Researcher: The target is the bacterial 5'-nucleotidase SurE: MLILITNDDGIHADGLLSLEKELKKTAEVLVVAPEMEQSASSHSFTLSRPLRIHQRGTNRYVCDGTPTDCVMLAVHGILKHKLPDLLLSGINHGSNMGEDVTYSGTVAAAIEGSILGIPSVALSNSDSENLKAFGAAARFTARFVKHIKKFGLSTDTFLNINFPLLKGNRYGKFSFTSLGKRTYRDIIIEKTDPRGKNYYWIAGKSTWSNIEGSDFLAVSRGYVSISPLQMNFTDFEAIPKMSKIRLKI

The starting design is a 71-residue minibinder: EWIFELKNPEARRLYREMQELLDRSWRSFATPEAKEAYFEASKRAFEAMEEDTEEALERFREALERLREAV

Structure prediction before any mutation:
Amino acid sequence: MLILITNDDGIHADGLLSLEKELKKTAEVLVVAPEMEQSASSHSFTLSRPLRIHQRGTNRYVCDGTPTDCVMLAVHGILKHKLPDLLLSGINHGSNMGEDVTYSGTVAAAIEGSILGIPSVALSNSDSENLKAFGAAARFTARFVKHIKKFGLSTDTFLNINFPLLKGNRYGKFSFTSLGKRTYRDIIIEKTDPRGKNYYWIAGKSTWSNIEGSDFLAVSRGYVSISPLQMNFTDFEAIPKMSKIRLKI
Amino acid sequence: EWIFELKNPEARRLYREMQELLDRSWRSFATPEAKEAYFEASKRAFEAMEEDTEEALERFREALERLREAV
């Protein structure tokens, strides 16, 4: 079993290192990751400039591109147009739940893997200042990935996993979840700079809706949240309804 | 050190077209056919990067057309 590991936090991040260490116990691991944290959220790779890859050890490579670039260069550059059996992106410092998934480089890498035809998992840790939590999350992931094929997931499904605050020394409780929803209350604050010129900034407050079965609610209750997500946003139920309506345009 | 760069201007143009298609339609890559077409197009892009020949460029162009049809 060949597992590709990448992330958004860079090749030195504790979440990546913990994941690599645990998965190497039972699988062949290839690591291709950015040198340091990337600000890009794009799921396509960059060719506005040359992309460079440097080997940093056996099956360890650093790329000067995005996490999406790392996936493409791993598949076509390093693996010579062969797919790994699994892509793991993470473990991210901080959660990626609800609508936040659309802005996450961690999730973008899993989407790219899925587009390429790789079973893909994005991993995020809410307990992000706790090194023990990264280790526990990596061990949970190593146990969980042995069972992925049992679900019979379609090729357009990828998984988004969020780890709660760690209690004790391991994660055991998990739930299969939907994406939660945030409520934003934007507060526009007008301020004056030292020169007397007005400027504005948004000081928004967000809360999670208490939606039964959602990723946030599961995490808040101490469960590992496992969200099966589809890439196709098409509302297939709406198409036949809309198609019955005749428009003159 | 490995350096990946599309030096041929036509190859860069085709890659930009593939990138634009992905950016606008990636959510439509749900079917095995669309994913296979994307894998093939991305493979041919890398081959055109590595070989930089007219044959490699033509394979990339053909793969990109099949991708457009699949999404």

Where does it sit?

Modeller: Its short strand pairs with the target's strand at Leu51 and Ile53. Its two helices cover a largely hydrophobic surface that includes target Met72, Leu73, His76, Ile115 and Leu116. All structures and outcomes here are model predictions, plausible but untested by experiment.

Researcher: In the binder's second helix, Lys43 rests against target His81. What does K43R do?

Modeller: It is predicted to be neutral, so Lys43 stays. Arginine keeps the His81 contact, and one long, positive side chain seems as good as the other.

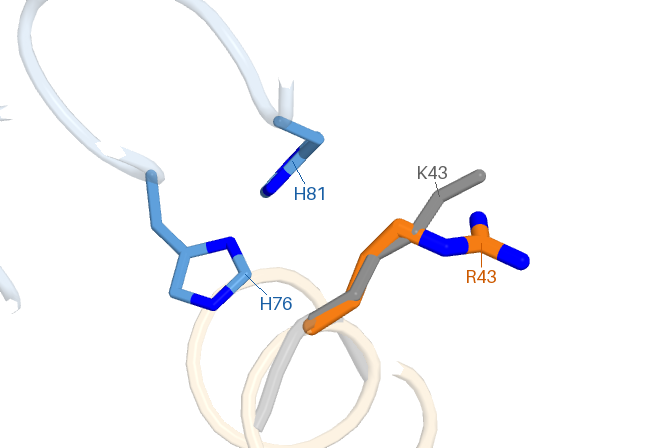
K43R beside target His76 and His81, with the old side chain gray, the new one orange and target residues blue. Here and below, any dashes link polar atoms that lie close in one sampled model; a bond that most other predictions lack is treated as absent in the text.

Researcher: Binder Trp2 makes a backbone hydrogen bond with target Ile53. What about W2M?

Modeller: This mutant is more likely to bind, by the model, and becomes the working design. Methionine keeps the same backbone bond, so the contacts don't explain the gain.

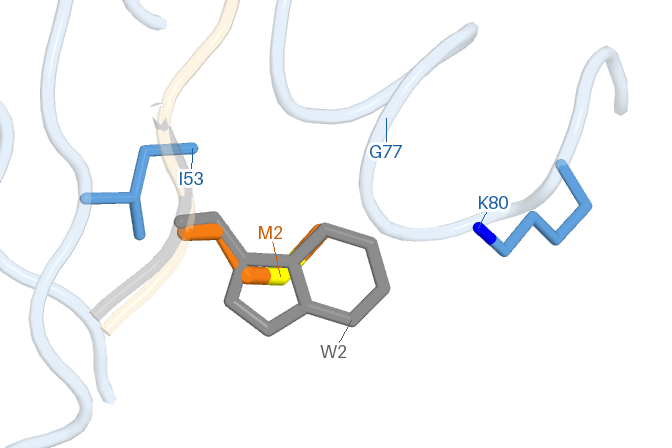
W2M with target Ile53, Gly77 and Lys80.

Researcher: And K43E, at the lysine touching target His81?

Modeller: That is predicted to be strongly deleterious and is dropped. The model can no longer place the binder reliably. Since arginine is tolerated, the negative charge is a likely cause, perhaps aided by glutamate's shorter reach.

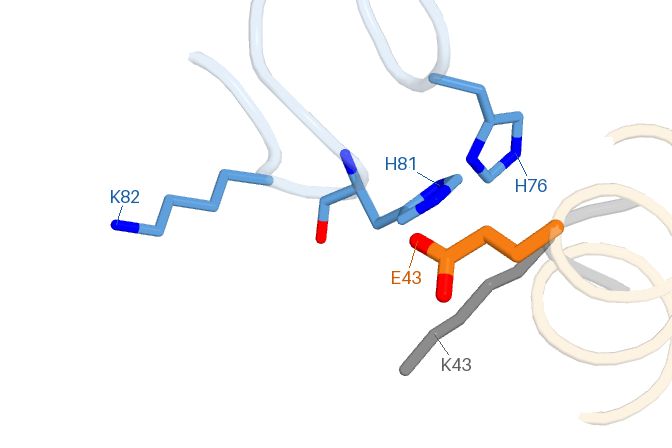
K43E laid onto the earlier pose, with target His76, His81 and Lys82.

Researcher: Phe29, in the loop between the binder's helices, leans on target Ile115. How does F29M fare?

Modeller: The prediction is neutral, and Phe29 remains. Methionine also reaches Ile115, suggesting that this hydrophobic contact needs no ring.

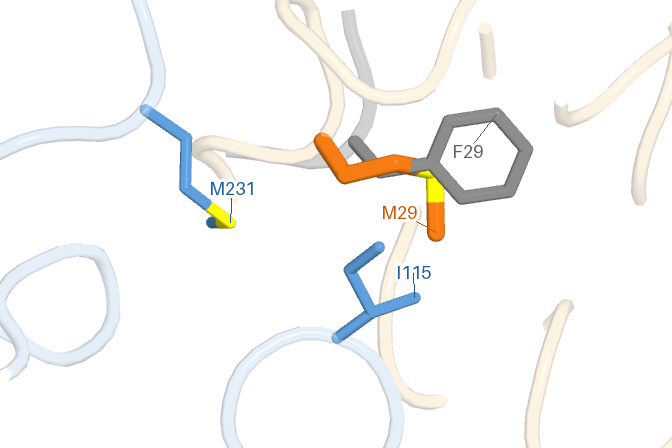
F29M with target Ile115 and Met231.

Researcher: Met18, in the binder's first helix, only grazes target Phe45. What happens with M18F?

Modeller: The mutant is about as likely to bind, by the model, and is not kept. The new ring finds no lasting target contact, so this position probably contributes little.

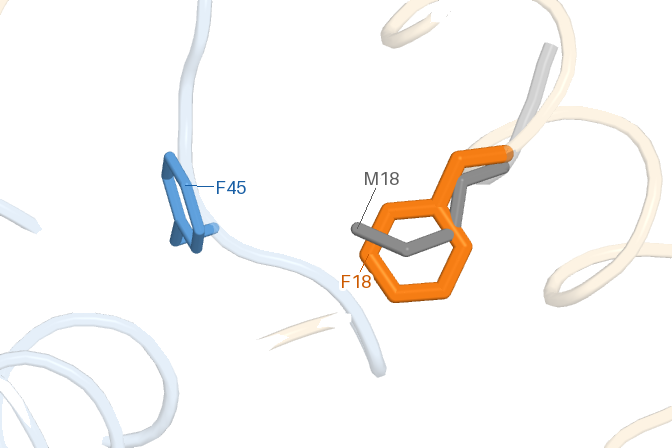
M18F near target Phe45.

Researcher: Ser42, in the binder's second helix, touches target Met72 and hydrogen-bonds to His76. What about S42M?

Modeller: It is predicted to be deleterious, so serine stays. Methionine touches both residues and adds target Phe45, but the His76 hydrogen bond goes, as does one from binder Lys35 to target Ser114. Extra hydrophobic contact apparently cannot replace a small, well-placed hydroxyl.

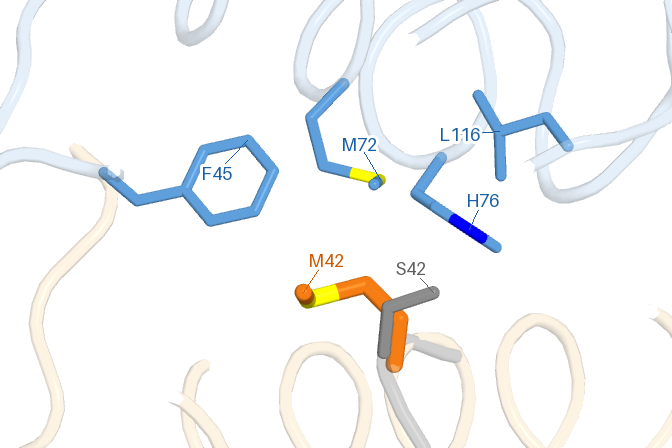
S42M among target Phe45, Met72, His76 and Leu116.

Researcher: Asp23, in the binder's first helix, hydrogen-bonds to target Ser44. What does D23L do?

Modeller: It comes out neutral in the prediction and is set aside. Leucine makes no stable target contact, and small gains and losses appear elsewhere. The Ser44 bond seems dispensable.

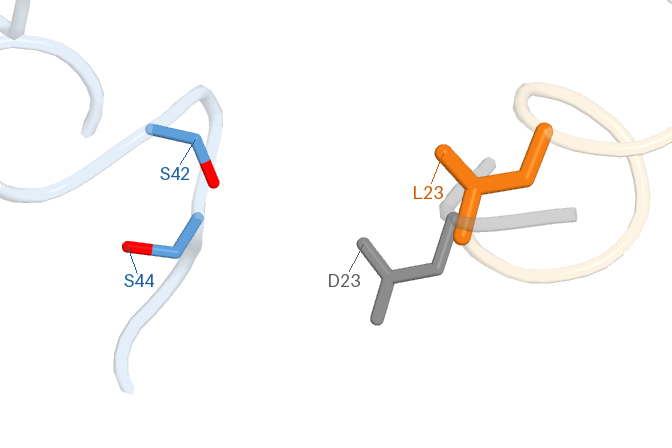
D23L near target Ser42 and Ser44.

Researcher: Binder Ile3, on the strand, touches target Arg52, while Leu22, in the first helix, touches target His43. What about I3V with L22V?

Modeller: Together they are predicted to be beneficial, and both enter the working design. Val3 keeps the Arg52 contact, while Val22 only brushes His43 and Ile115. Binder Phe39 gains target Val75, and binder Phe46 gains target Phe45. Smaller side chains may let the helices settle closer, but neither substitution can be credited alone.

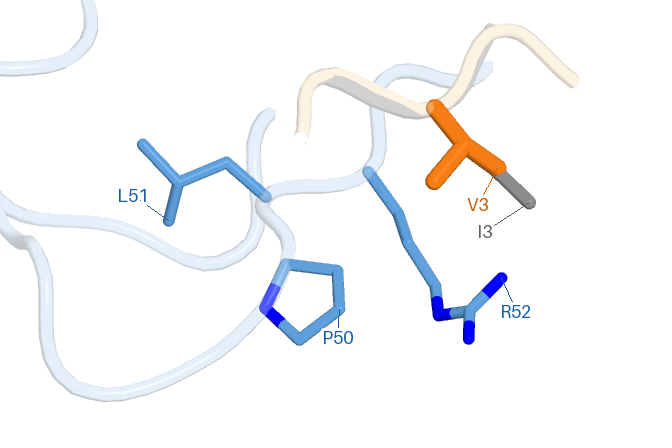
I3V with target Pro50, Leu51 and Arg52.

Researcher: How does S42R fare, replacing the serine bonded to target His76?

Modeller: By the model, it is far less likely to bind, so Ser42 remains. Arginine contacts target Phe45, Met72 and His76 without the hydrogen bond, and binder Tyr15 and Phe46 lose hold of Phe45. As with methionine, bulk probably crowds the site, and a partly buried charge may add to the cost.

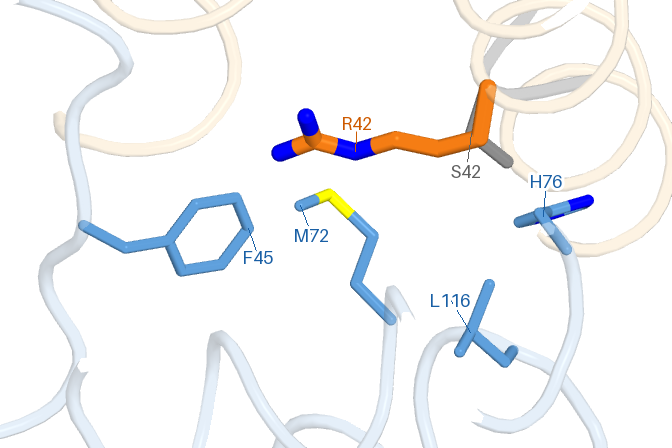
S42R among target Phe45, Met72, His76 and Leu116.

Researcher: Binder Phe4 pairs its backbone with target Leu51 and lies against Ile53, Leu73 and Gly77. Binder Arg27, in the first helix, touches target Phe233. What about F4Y with R27I?

Modeller: The pair is predicted to be deleterious, and neither is kept. Tyr4 retains the old contacts, Ile27 touches Asn232 instead of Phe233, and binder Gln19 loses a hydrogen bond. A hydroxyl in hydrophobic surroundings or the shorter reach at position 27 could be responsible.

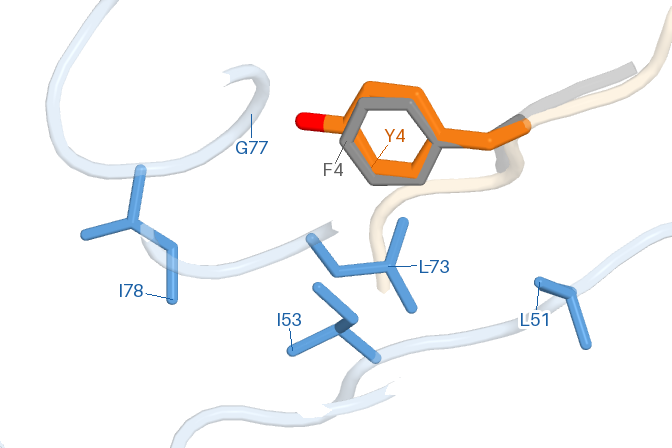
F4Y with target Leu51, Ile53, Leu73, Gly77 and Ile78.

Researcher: Gln19, in the binder's first helix, touches target Ser44 and hydrogen-bonds to the backbone of Phe45. What does Q19R do?

Modeller: The model predicts a beneficial change, and Arg19 joins the working design. It trades those contacts for a salt bridge with target Glu112, while binder Lys43 gains a backbone hydrogen bond to target His76. The charge pairing plausibly outweighs the loss of several contacts with Phe45.

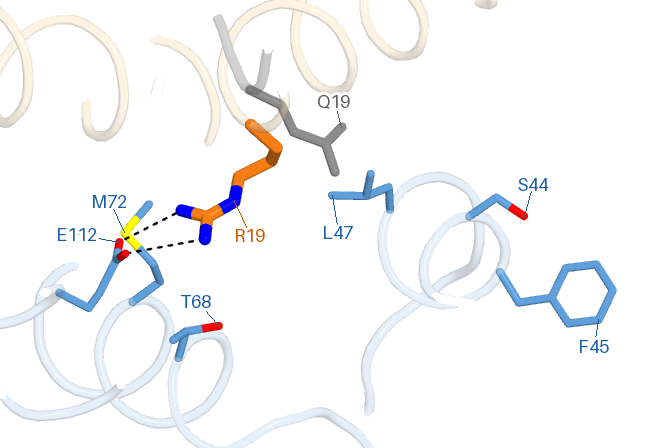
Q19R with target Ser44, Phe45, Leu47, Thr68, Met72 and Glu112.

Researcher: And F4R, at the ring lying against target Ile53, Leu73 and Gly77?

Modeller: That mutant is much less likely to bind, by the model, and is discarded. Arginine hydrogen-bonds to the Gly77 backbone but loses Leu73. The strand slips register, with position 4 pairing to Ile53 instead of Leu51, and binder Glu1 loses its salt bridge to target Arg52. The phenyl ring probably anchors the strand in a way a charged side chain cannot.

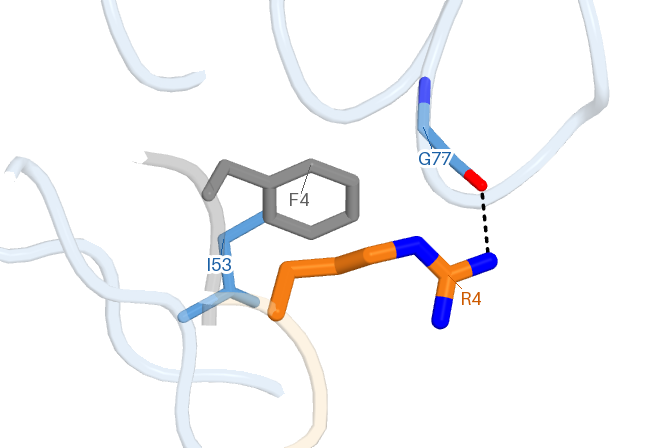
F4R with target Ile53 and Gly77, the old binder laid onto the new pose.

Researcher: Besides that salt bridge, binder Glu1 touches target His54. Phe39, in the binder's second helix, contacts target Val75, His76, His81 and Leu83. What about E1R with F39I?

Modeller: A strongly deleterious effect is predicted, so both are left out. The binder shifts and its strand pairs differently. Arg1 bonds to target Gln55, and Ile39 reaches only Leu116. Repulsion from Arg52 and the loss of a broad ring are both plausible causes, which this mutant cannot separate.

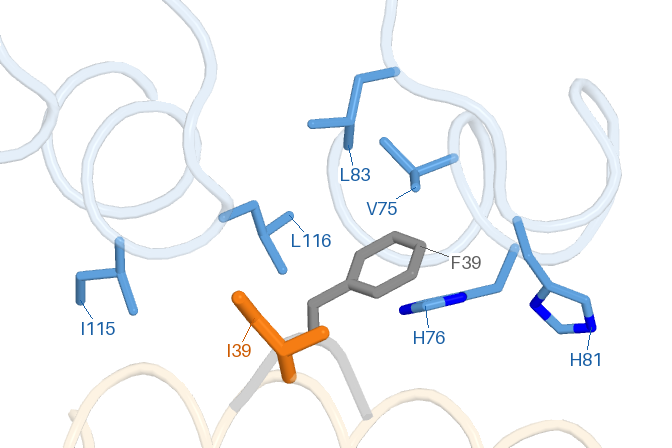
F39I with target Val75, His76, His81, Leu83, Ile115 and Leu116.

Researcher: Neighbouring binder Tyr38 hydrogen-bonds to target Glu112 and lies against Ile115 and Leu116. What happens with Y38R plus F39L?

Modeller: This pair is predicted to be highly deleterious and is not adopted. The binder moves, with Arg38 bonding to the Ile115 backbone instead of Glu112, and Leu39 keeping only Leu83. Binder Trp26 also loses target Ile111. The two rings may seat this helix, though their separate shares are unknown.

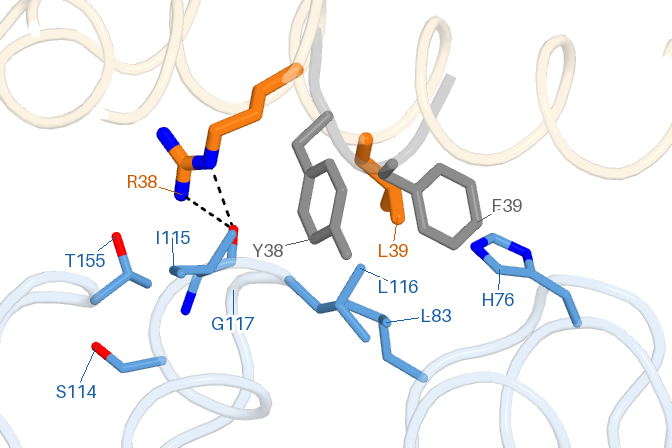
Y38R and F39L with target His76, Leu83, Ser114, Ile115, Leu116, Gly117 and Thr155.

Researcher: Arg12, in the binder's first helix, has no persistent target contact. What does R12Y do?

Modeller: It makes the binder less likely to bind, by the model, so Arg12 stays. Tyrosine touches target Leu51 and hydrogen-bonds to the Arg49 backbone, while binder Tyr15 and Arg16 reach target Asp69. However, the binder's Glu1 salt bridge and Met2 backbone bond disappear. The new contacts seem to come at the strand's expense.

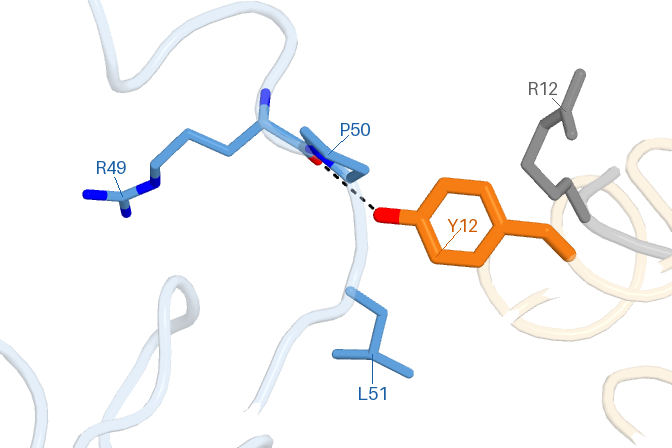
R12Y with target Arg49, Pro50 and Leu51, the old binder laid onto the new pose.

Researcher: Which design is best overall?

Modeller: The one carrying W2M, I3V, L22V and Q19R. It is predicted to be far more likely to bind than the start, with a confidently modelled interface. Its sequence is: EMVFELKNPEARRLYREMRELVDRSWRSFATPEAKEAYFEASKRAFEAMEEDTEEALERFREALERLREAV

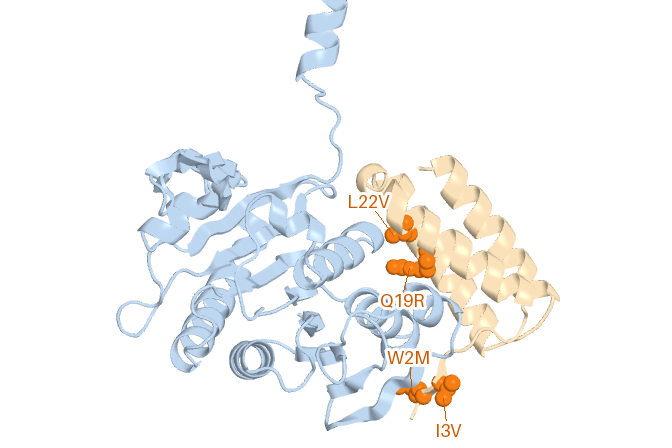
The final complex, with the target pale blue, the binder pale orange and side chains that differ from the start as orange spheres.

Researcher: So what does this target want from a binder?

Modeller: The predictions favor a strand paired with target Leu51 and Ile53, anchored by Phe4, with Met2 beside target Ile53 and Glu1 facing target Arg52. On the binder's first helix, they favor Arg19 reaching target Glu112, and Val22 together with the strand's Val3. The second helix does best with a small hydrogen-bonding Ser42 at target His76, lysine or arginine at 43, and probably the rings of Tyr38 and Phe39. Binder Trp26, Lys35 and Phe46 also carry the modelled interface, though no mutant tests them. Positions 18, 23 and 29 look more forgiving.

The predictions disfavor bulk at binder position 42, negative charge at 43, arginine at 4, and new contacts that disturb the strand pairing.